Client: The target is the leucine-responsive regulatory protein from Actinoalloteichus: MDEINRAILREVQRDPRISYSSLGAAVGLSANAAGERLRRLTARGVVRLKVLVDPAATGQEVLQVLIDLRLRPEQDNARFEATVASFADIVEVHHVTGEFDYVVRAEPPDVAALDRLLRDLKERAGVAATSTRLILRPMSVVPGQRGRGSDRADTRRRTGS

The starting minibinder is: GRLTLSVPKEAEGDYFDAKIEVRFDDGSEHTFLFAANNVTESERRLLERVVDELVEIYAREAQ

Modelled complex:
């Protein structure tokens, strides 16, 4: 990956809504050239933009949970990953070090859905044990991201301050 | 299956403590770790509701 693409990634990480004109100016390219590079990085999956909605801010009663899990000895990691990719309430899956094999973040709409998710993990994904924690208040902290209209102090750190 | 519940002692202030352990006949298990410091009143009510509903679900399955 060349140095111009690295600079593009840094700028987009700081401001995902940066215009092609501003991006070009920041990295020494025209708007068109910067846009082309960013579109190519996006098409290759190097950059992905996601909208995160904080359920607590909307007053939603959706549960948010972290589930540490250990697979049965006979379960294959690739098979587990392929299986849980279809689970609608799972939003993140992480293969981790330590006592557990994976940590899953999930957003079941209620406790009955959480129970069904845990049952499906056990019965369909080859999970032997789970340890669940409830997320009381989720907060998004993305280094270098500049949120427009929602977080001015942290993401708007001026170079002169 | 077996259900083990640790409930908080008299909770003065902003501490909550509950642990639910569910063990199934095939040796699999679910654990819920709901200990937290500095919980707000609304967070305490959420925890209490979730704990109560989980206990109800798994108590029925243990019958």

Consultant: Every structure and binding outcome here is a computed prediction, not a measurement.

Client: Does the binder edit F24M sacrifice binding strength?

Consultant: Yes, predicted strength drops. The binder's F24 sits on a strand and rests against the target's K122, whereas methionine only grazes K122 and R119. The binder's E29 also loses touch with target A129. A broad ring probably supports the lysine's hydrocarbon stem better than a thin, flexible chain does.

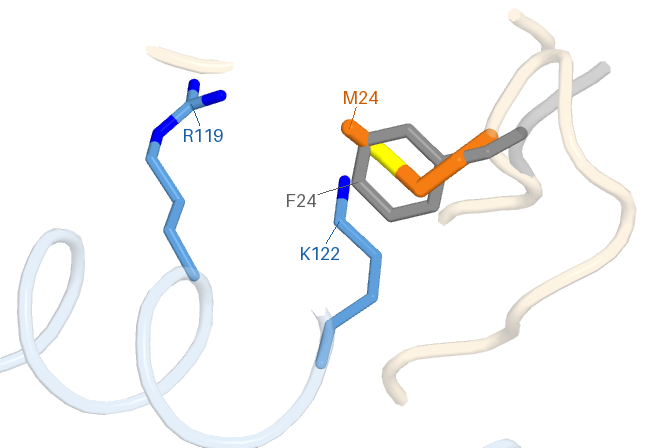
F24M near target R119 and K122, with the old side chain in gray, the new one in orange and target residues in blue. These views use one predicted model apiece and draw its polar contacts as dashes; the description keeps to bonds found in a majority of the models.

Client: Claim: the H30F mutant is a better binder than the parent sequence. Agree or disagree?

Consultant: Agree, it is predicted to bind better. Position 30 lies on the binder strand that pairs with the target's strand. Histidine touches target L118 and hydrogen-bonds to T130. Phenylalanine gives up that bond but lies against both residues and reaches R119 and K122 too. Covering the leucine and those long stems with a nonpolar ring seems to outweigh the lost bond. Binder E29 again leaves target A129, so that contact looks dispensable. H30F joins the parent sequence.

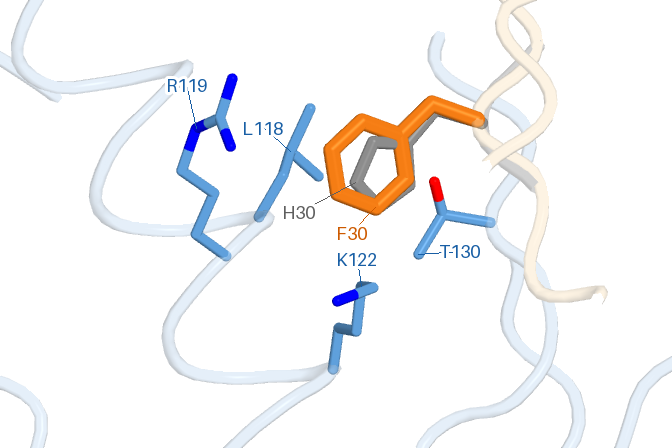
H30F with target L118, R119, K122 and T130.

Client: Should I prioritize Y58Q when choosing which binders to make?

Consultant: No, deprioritize it; predicted binding falls sharply. Y58, on the binder's helix, leans against target D115 and hydrogen-bonds to it. The mutant has no reliable modelled placement, so I can't describe its contacts. Glutamine can form hydrogen bonds too, which suggests that tyrosine's reach or ring matters here.

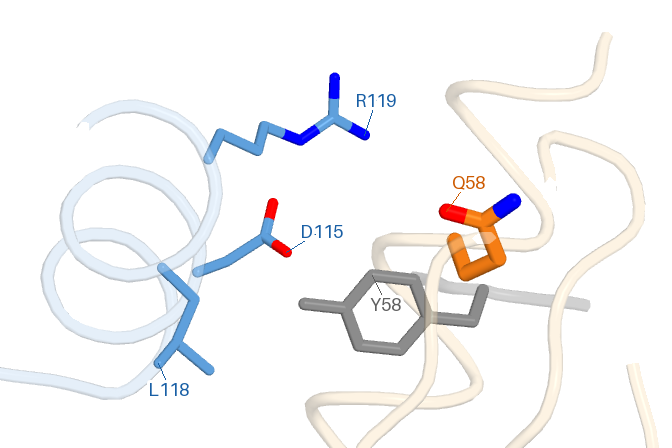
Y58Q with target D115, L118 and R119.

Client: Does L33I cost us anything in binding to the target?

Consultant: No cost; predicted binding holds. With either residue, this position on the binder's pairing strand hydrogen-bonds to target T132, backbone to backbone. Isoleucine suits strands and offers the same main-chain atoms. With no gain, the parent sequence keeps leucine.

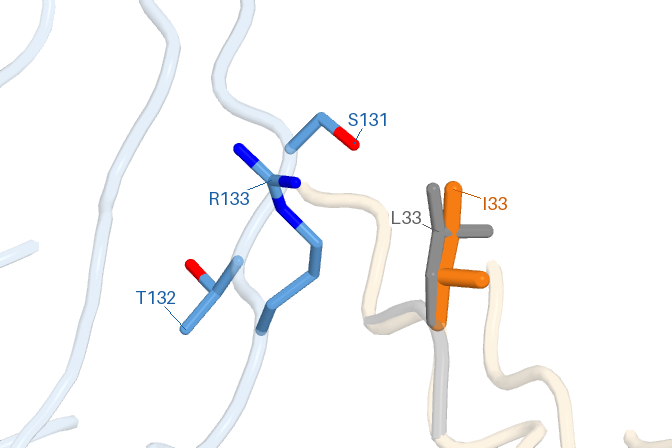
L33I beside target S131, T132 and R133.

Client: Choose one label for S28Q: beneficial, detrimental, or neutral.

Consultant: Detrimental, by prediction. S28, near the start of the binder's pairing strand, sits against target K122 and A128. Glutamine keeps those contacts and adds hydrogen bonds to K122 and the backbone of V127, so the contacts don't explain the decline. Pinning down a long polar side chain may cost more than the bonds return.

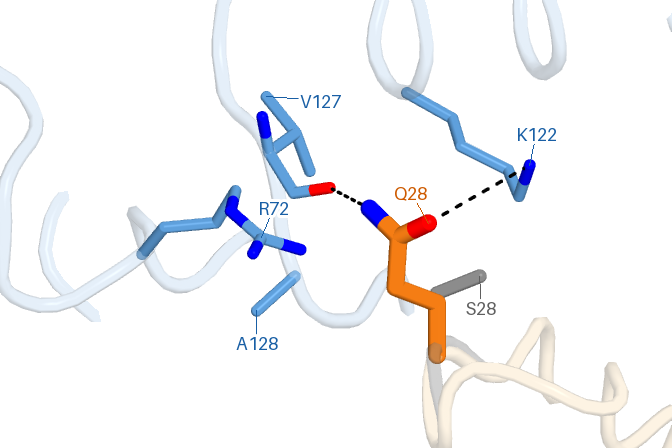
S28Q among target R72, K122, V127 and A128.

Client: Does S28T sacrifice strength as well?

Consultant: No, predicted strength is preserved. Threonine stays against target K122 and A128 and adds a hydrogen bond to R72, with no clear benefit. Taken with the glutamine mutant, this suggests that staying small matters more here than adding bonds. Serine stays.

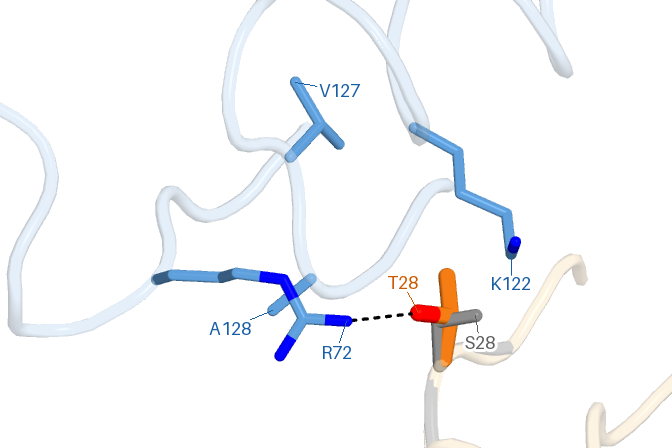
S28T among target R72, K122, V127 and A128.

Client: Claim: the A35V mutant outbinds the parent sequence. Do you agree?

Consultant: Disagree; it's predicted to be about equal. Position 35 lies farther along the binder's pairing strand, and neither alanine nor valine makes lasting contact with the target. Binder E29 regains its contact with target A129, to no evident effect.

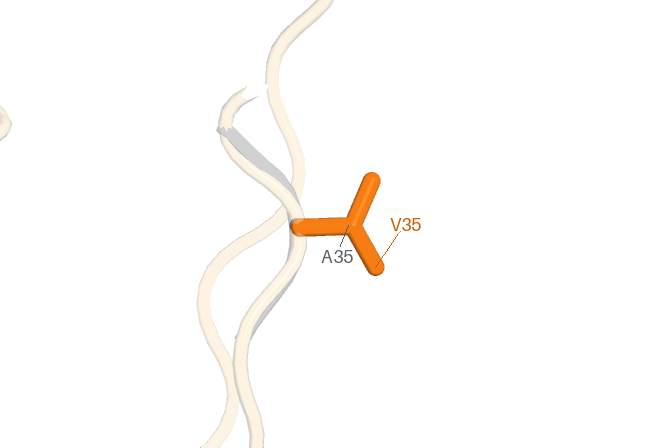
A35V, with no target residue close enough to draw.

Client: Should E53Q be a priority?

Consultant: No particular reason; expected binding is unchanged. Glutamate and glutamine at this spot on the binder's helix both brush target V111. Valine has no charge to pair with, so the contact presumably comes from the carbon stem the two share.

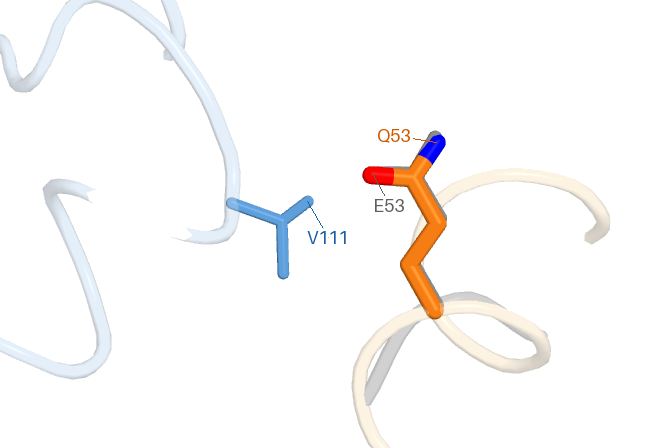
E53Q next to target V111.

Client: Does L54W cost us anything?

Consultant: Yes, some predicted binding is lost. The binder's helical L54 touches target V111, and tryptophan extends to L114 and L118 as well. Meanwhile binder F34 loses target R133, and binder L47 loses target L134. The large ring may wedge in and disturb the fit, even though its nonpolar chemistry matches the patch.

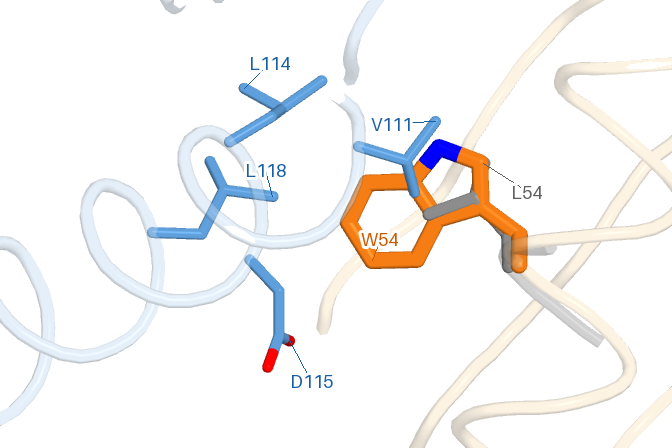
L54W with target V111, L114, D115 and L118.

Client: Which label fits F24W: beneficial, detrimental, or neutral?

Consultant: Neutral, as modelled. Tryptophan keeps the contact with target K122 and adds R119. Elsewhere, binder E29 picks up target A129 while binder F30 lets go of target T130. Since both rings serve and methionine falls short in the starting design, I infer that position 24 favors an aromatic face. Phenylalanine remains.

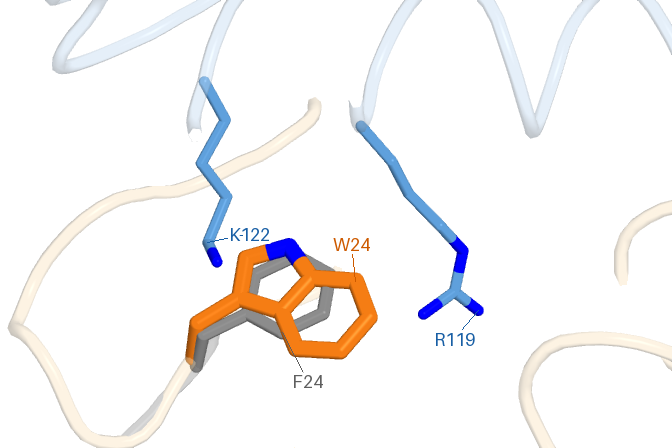
F24W near target R119 and K122.

Client: Does E61Q give up any binding strength?

Consultant: No, computed strength is preserved. E61, near the end of the binder's helix, forms a salt bridge with target R119, and glutamine replaces it with a hydrogen bond. The negative charge appears unnecessary, perhaps because water competes for such charged pairs.

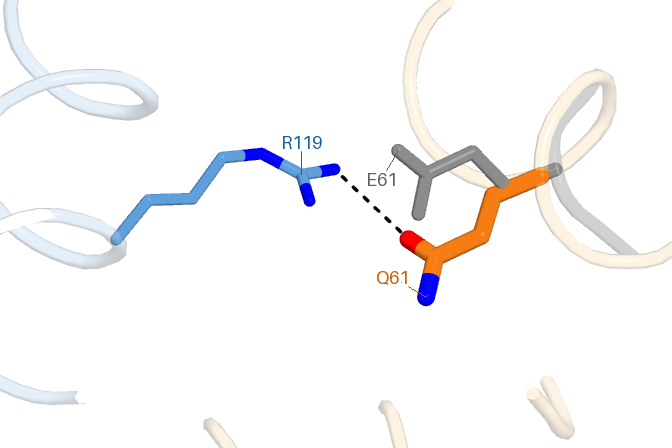
E61Q with target R119.

Client: Claim: F30A improves on the parent sequence. Agree or disagree?

Consultant: Disagree; it is predicted to bind worse. The binder's F30 spans target L118, R119, K122 and T130, while alanine retains only a faint contact with T130. With histidine and alanine both behind phenylalanine, the likely requirement is a side chain both large and nonpolar. F30 stays.

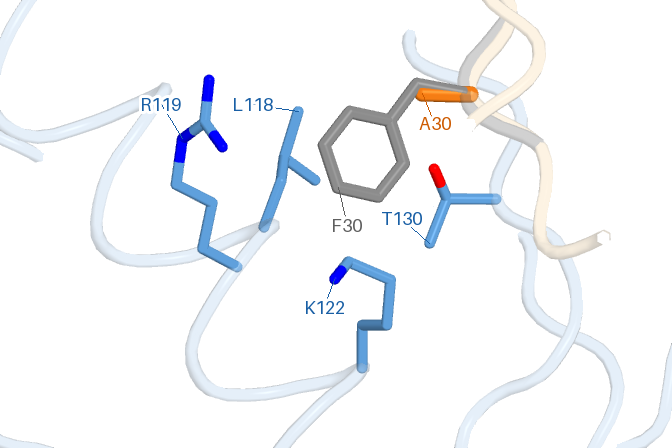
F30A with target L118, R119, K122 and T130.

Client: Should I move E61T up the queue?

Consultant: No particular reason; predicted binding stays level. Threonine is shorter than glutamate and hardly reaches target R119, so the salt bridge disappears without even a hydrogen bond in its place. That pairing evidently contributes little, however attractive it looks in the model.

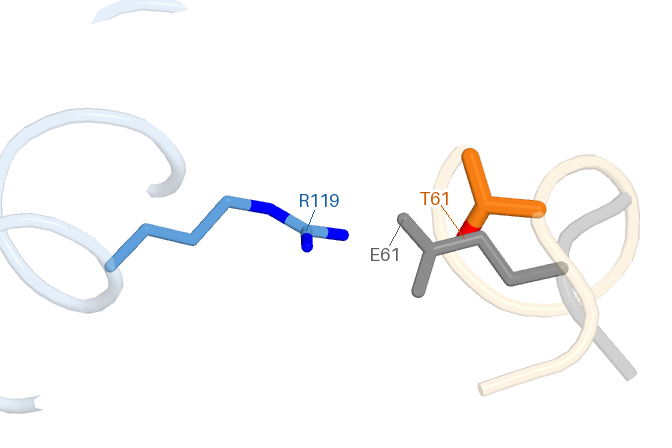
E61T with target R119.

Client: Is there a binding cost to L46F?

Consultant: No cost; modelled binding holds. L46, on the binder's helix, meets target L134. Phenylalanine also reaches L63 and L136, and binder V50 gains contact with L134. However, binder F34 loses target R133 and binder L47 loses target L134, so the packing seems redistributed rather than improved. L54W loses those same contacts, so they alone probably don't explain its decline.

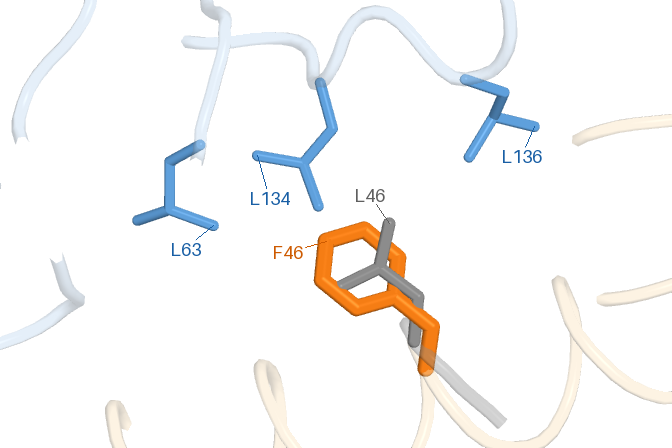
L46F among target L63, L134 and L136.

Client: Is E29Q beneficial, detrimental, or neutral?

Consultant: Neutral in the predictions. The binder's E29 pairs its backbone with the backbones of target A128 and T130. Glutamine keeps those hydrogen bonds, and removing the side-chain charge makes no appreciable difference.

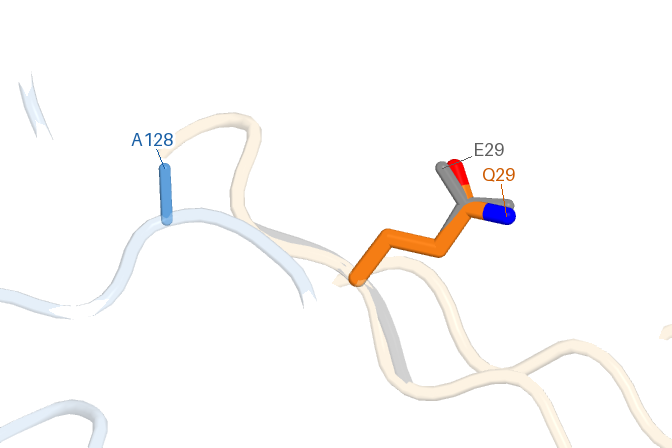
E29Q beside target A128.

Client: Does E29V sacrifice strength?

Consultant: No, strength is expected to be preserved. Valine is short, branched and nonpolar, quite unlike glutamate, yet the main-chain bonds to target A128 and T130 persist. The position seems to ask mainly for a residue that sits comfortably in a strand.

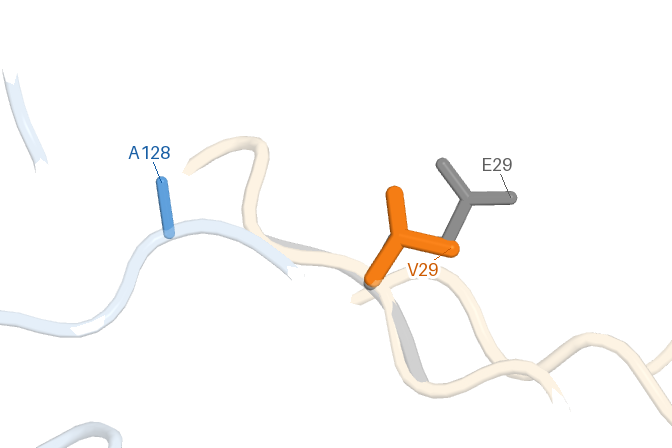
E29V beside target A128.

Client: Claim: the A11V mutant binds better than the parent sequence. Your verdict?

Consultant: Agree, predicted binding improves. Position 11 is on another binder strand, and neither residue has a persistent contact with the target. Binder L47 even loses target L134, so the contacts don't account for the gain. Valine favors strands more than alanine and might steady the binder's fold, but that is conjecture, and A35V brings no such benefit. A11V is carried forward alongside H30F.

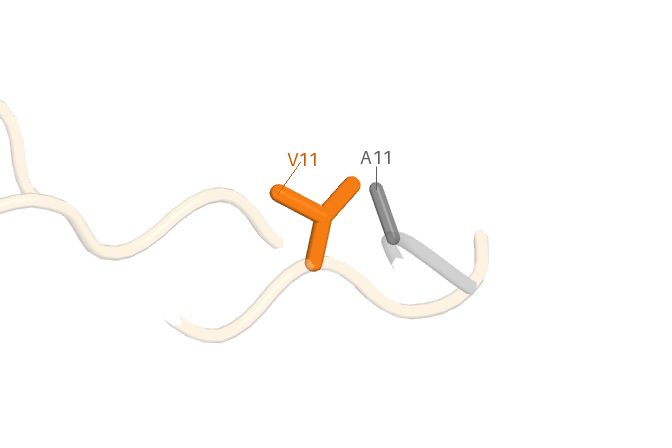
A11V, with the old binder laid onto the new pose and no target residue close enough to draw.

Client: Should I prioritize E29T on this new parent sequence?

Consultant: No particular reason; predicted binding is about the same. Threonine drops the contact that glutamate makes here with target A129, but keeps the backbone bonds to A128 and T130. Like the glutamine and valine mutants, it points to the main chain doing the work. Glutamate stays.

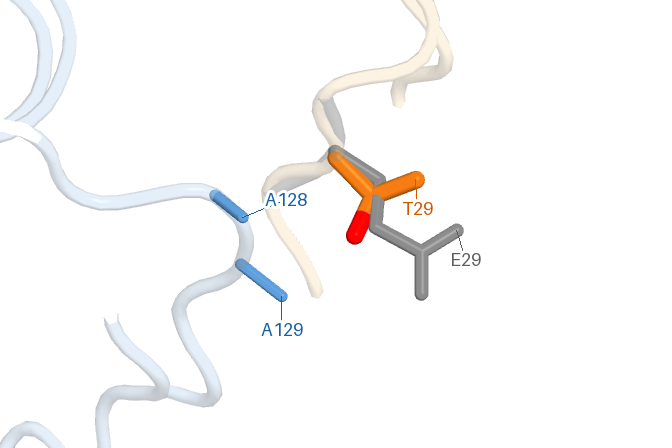
E29T beside target A128 and A129.

Client: Which design comes out best overall?

Consultant: The one with A11V+H30F, which has a confidently modelled interface and is predicted to bind far better than the starting design: GRLTLSVPKEVEGDYFDAKIEVRFDDGSEFTFLFAANNVTESERRLLERVVDELVEIYAREAQ

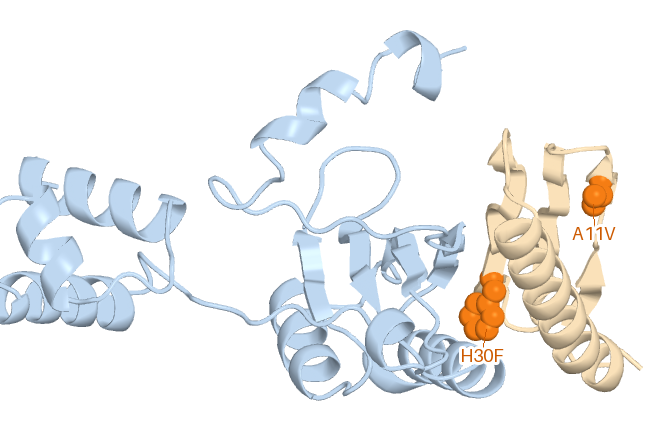
The whole final complex, with the target in pale blue, the binder in pale orange and the side chains that differ from the start as orange spheres.

Client: So what does this target want from a binder?

Consultant: The predictions favor a binder strand whose residues 29, 31 and 33 pair through the backbone with target A128, T130 and T132. The side chain at 29 can vary widely, and 33 accepts leucine or isoleucine.

Beside that strand, they favor aromatic cover for target L118 and the stems of R119 and K122: phenylalanine at binder position 30, and phenylalanine or tryptophan at 24. Position 28 does best with serine or threonine. Away from the interface, valine is preferred to alanine at 11.

On the binder's helix, they favor tyrosine at 58 against target D115, leucine at 54 against V111, and leucine or phenylalanine at 46 against L134. The charges at 53 and 61 look optional. Binder F32 and F34 also lie against the target, and binder D26 and E43 form salt bridges with it, but no mutant tests their importance.

The predictions argue against glutamine at 58 above all, and also against methionine at 24, glutamine at 28, alanine or histidine at 30, and tryptophan at 54. Extra contacts alone are a poor guide: what they favor is an intact strand pairing with well-sized side chains around it.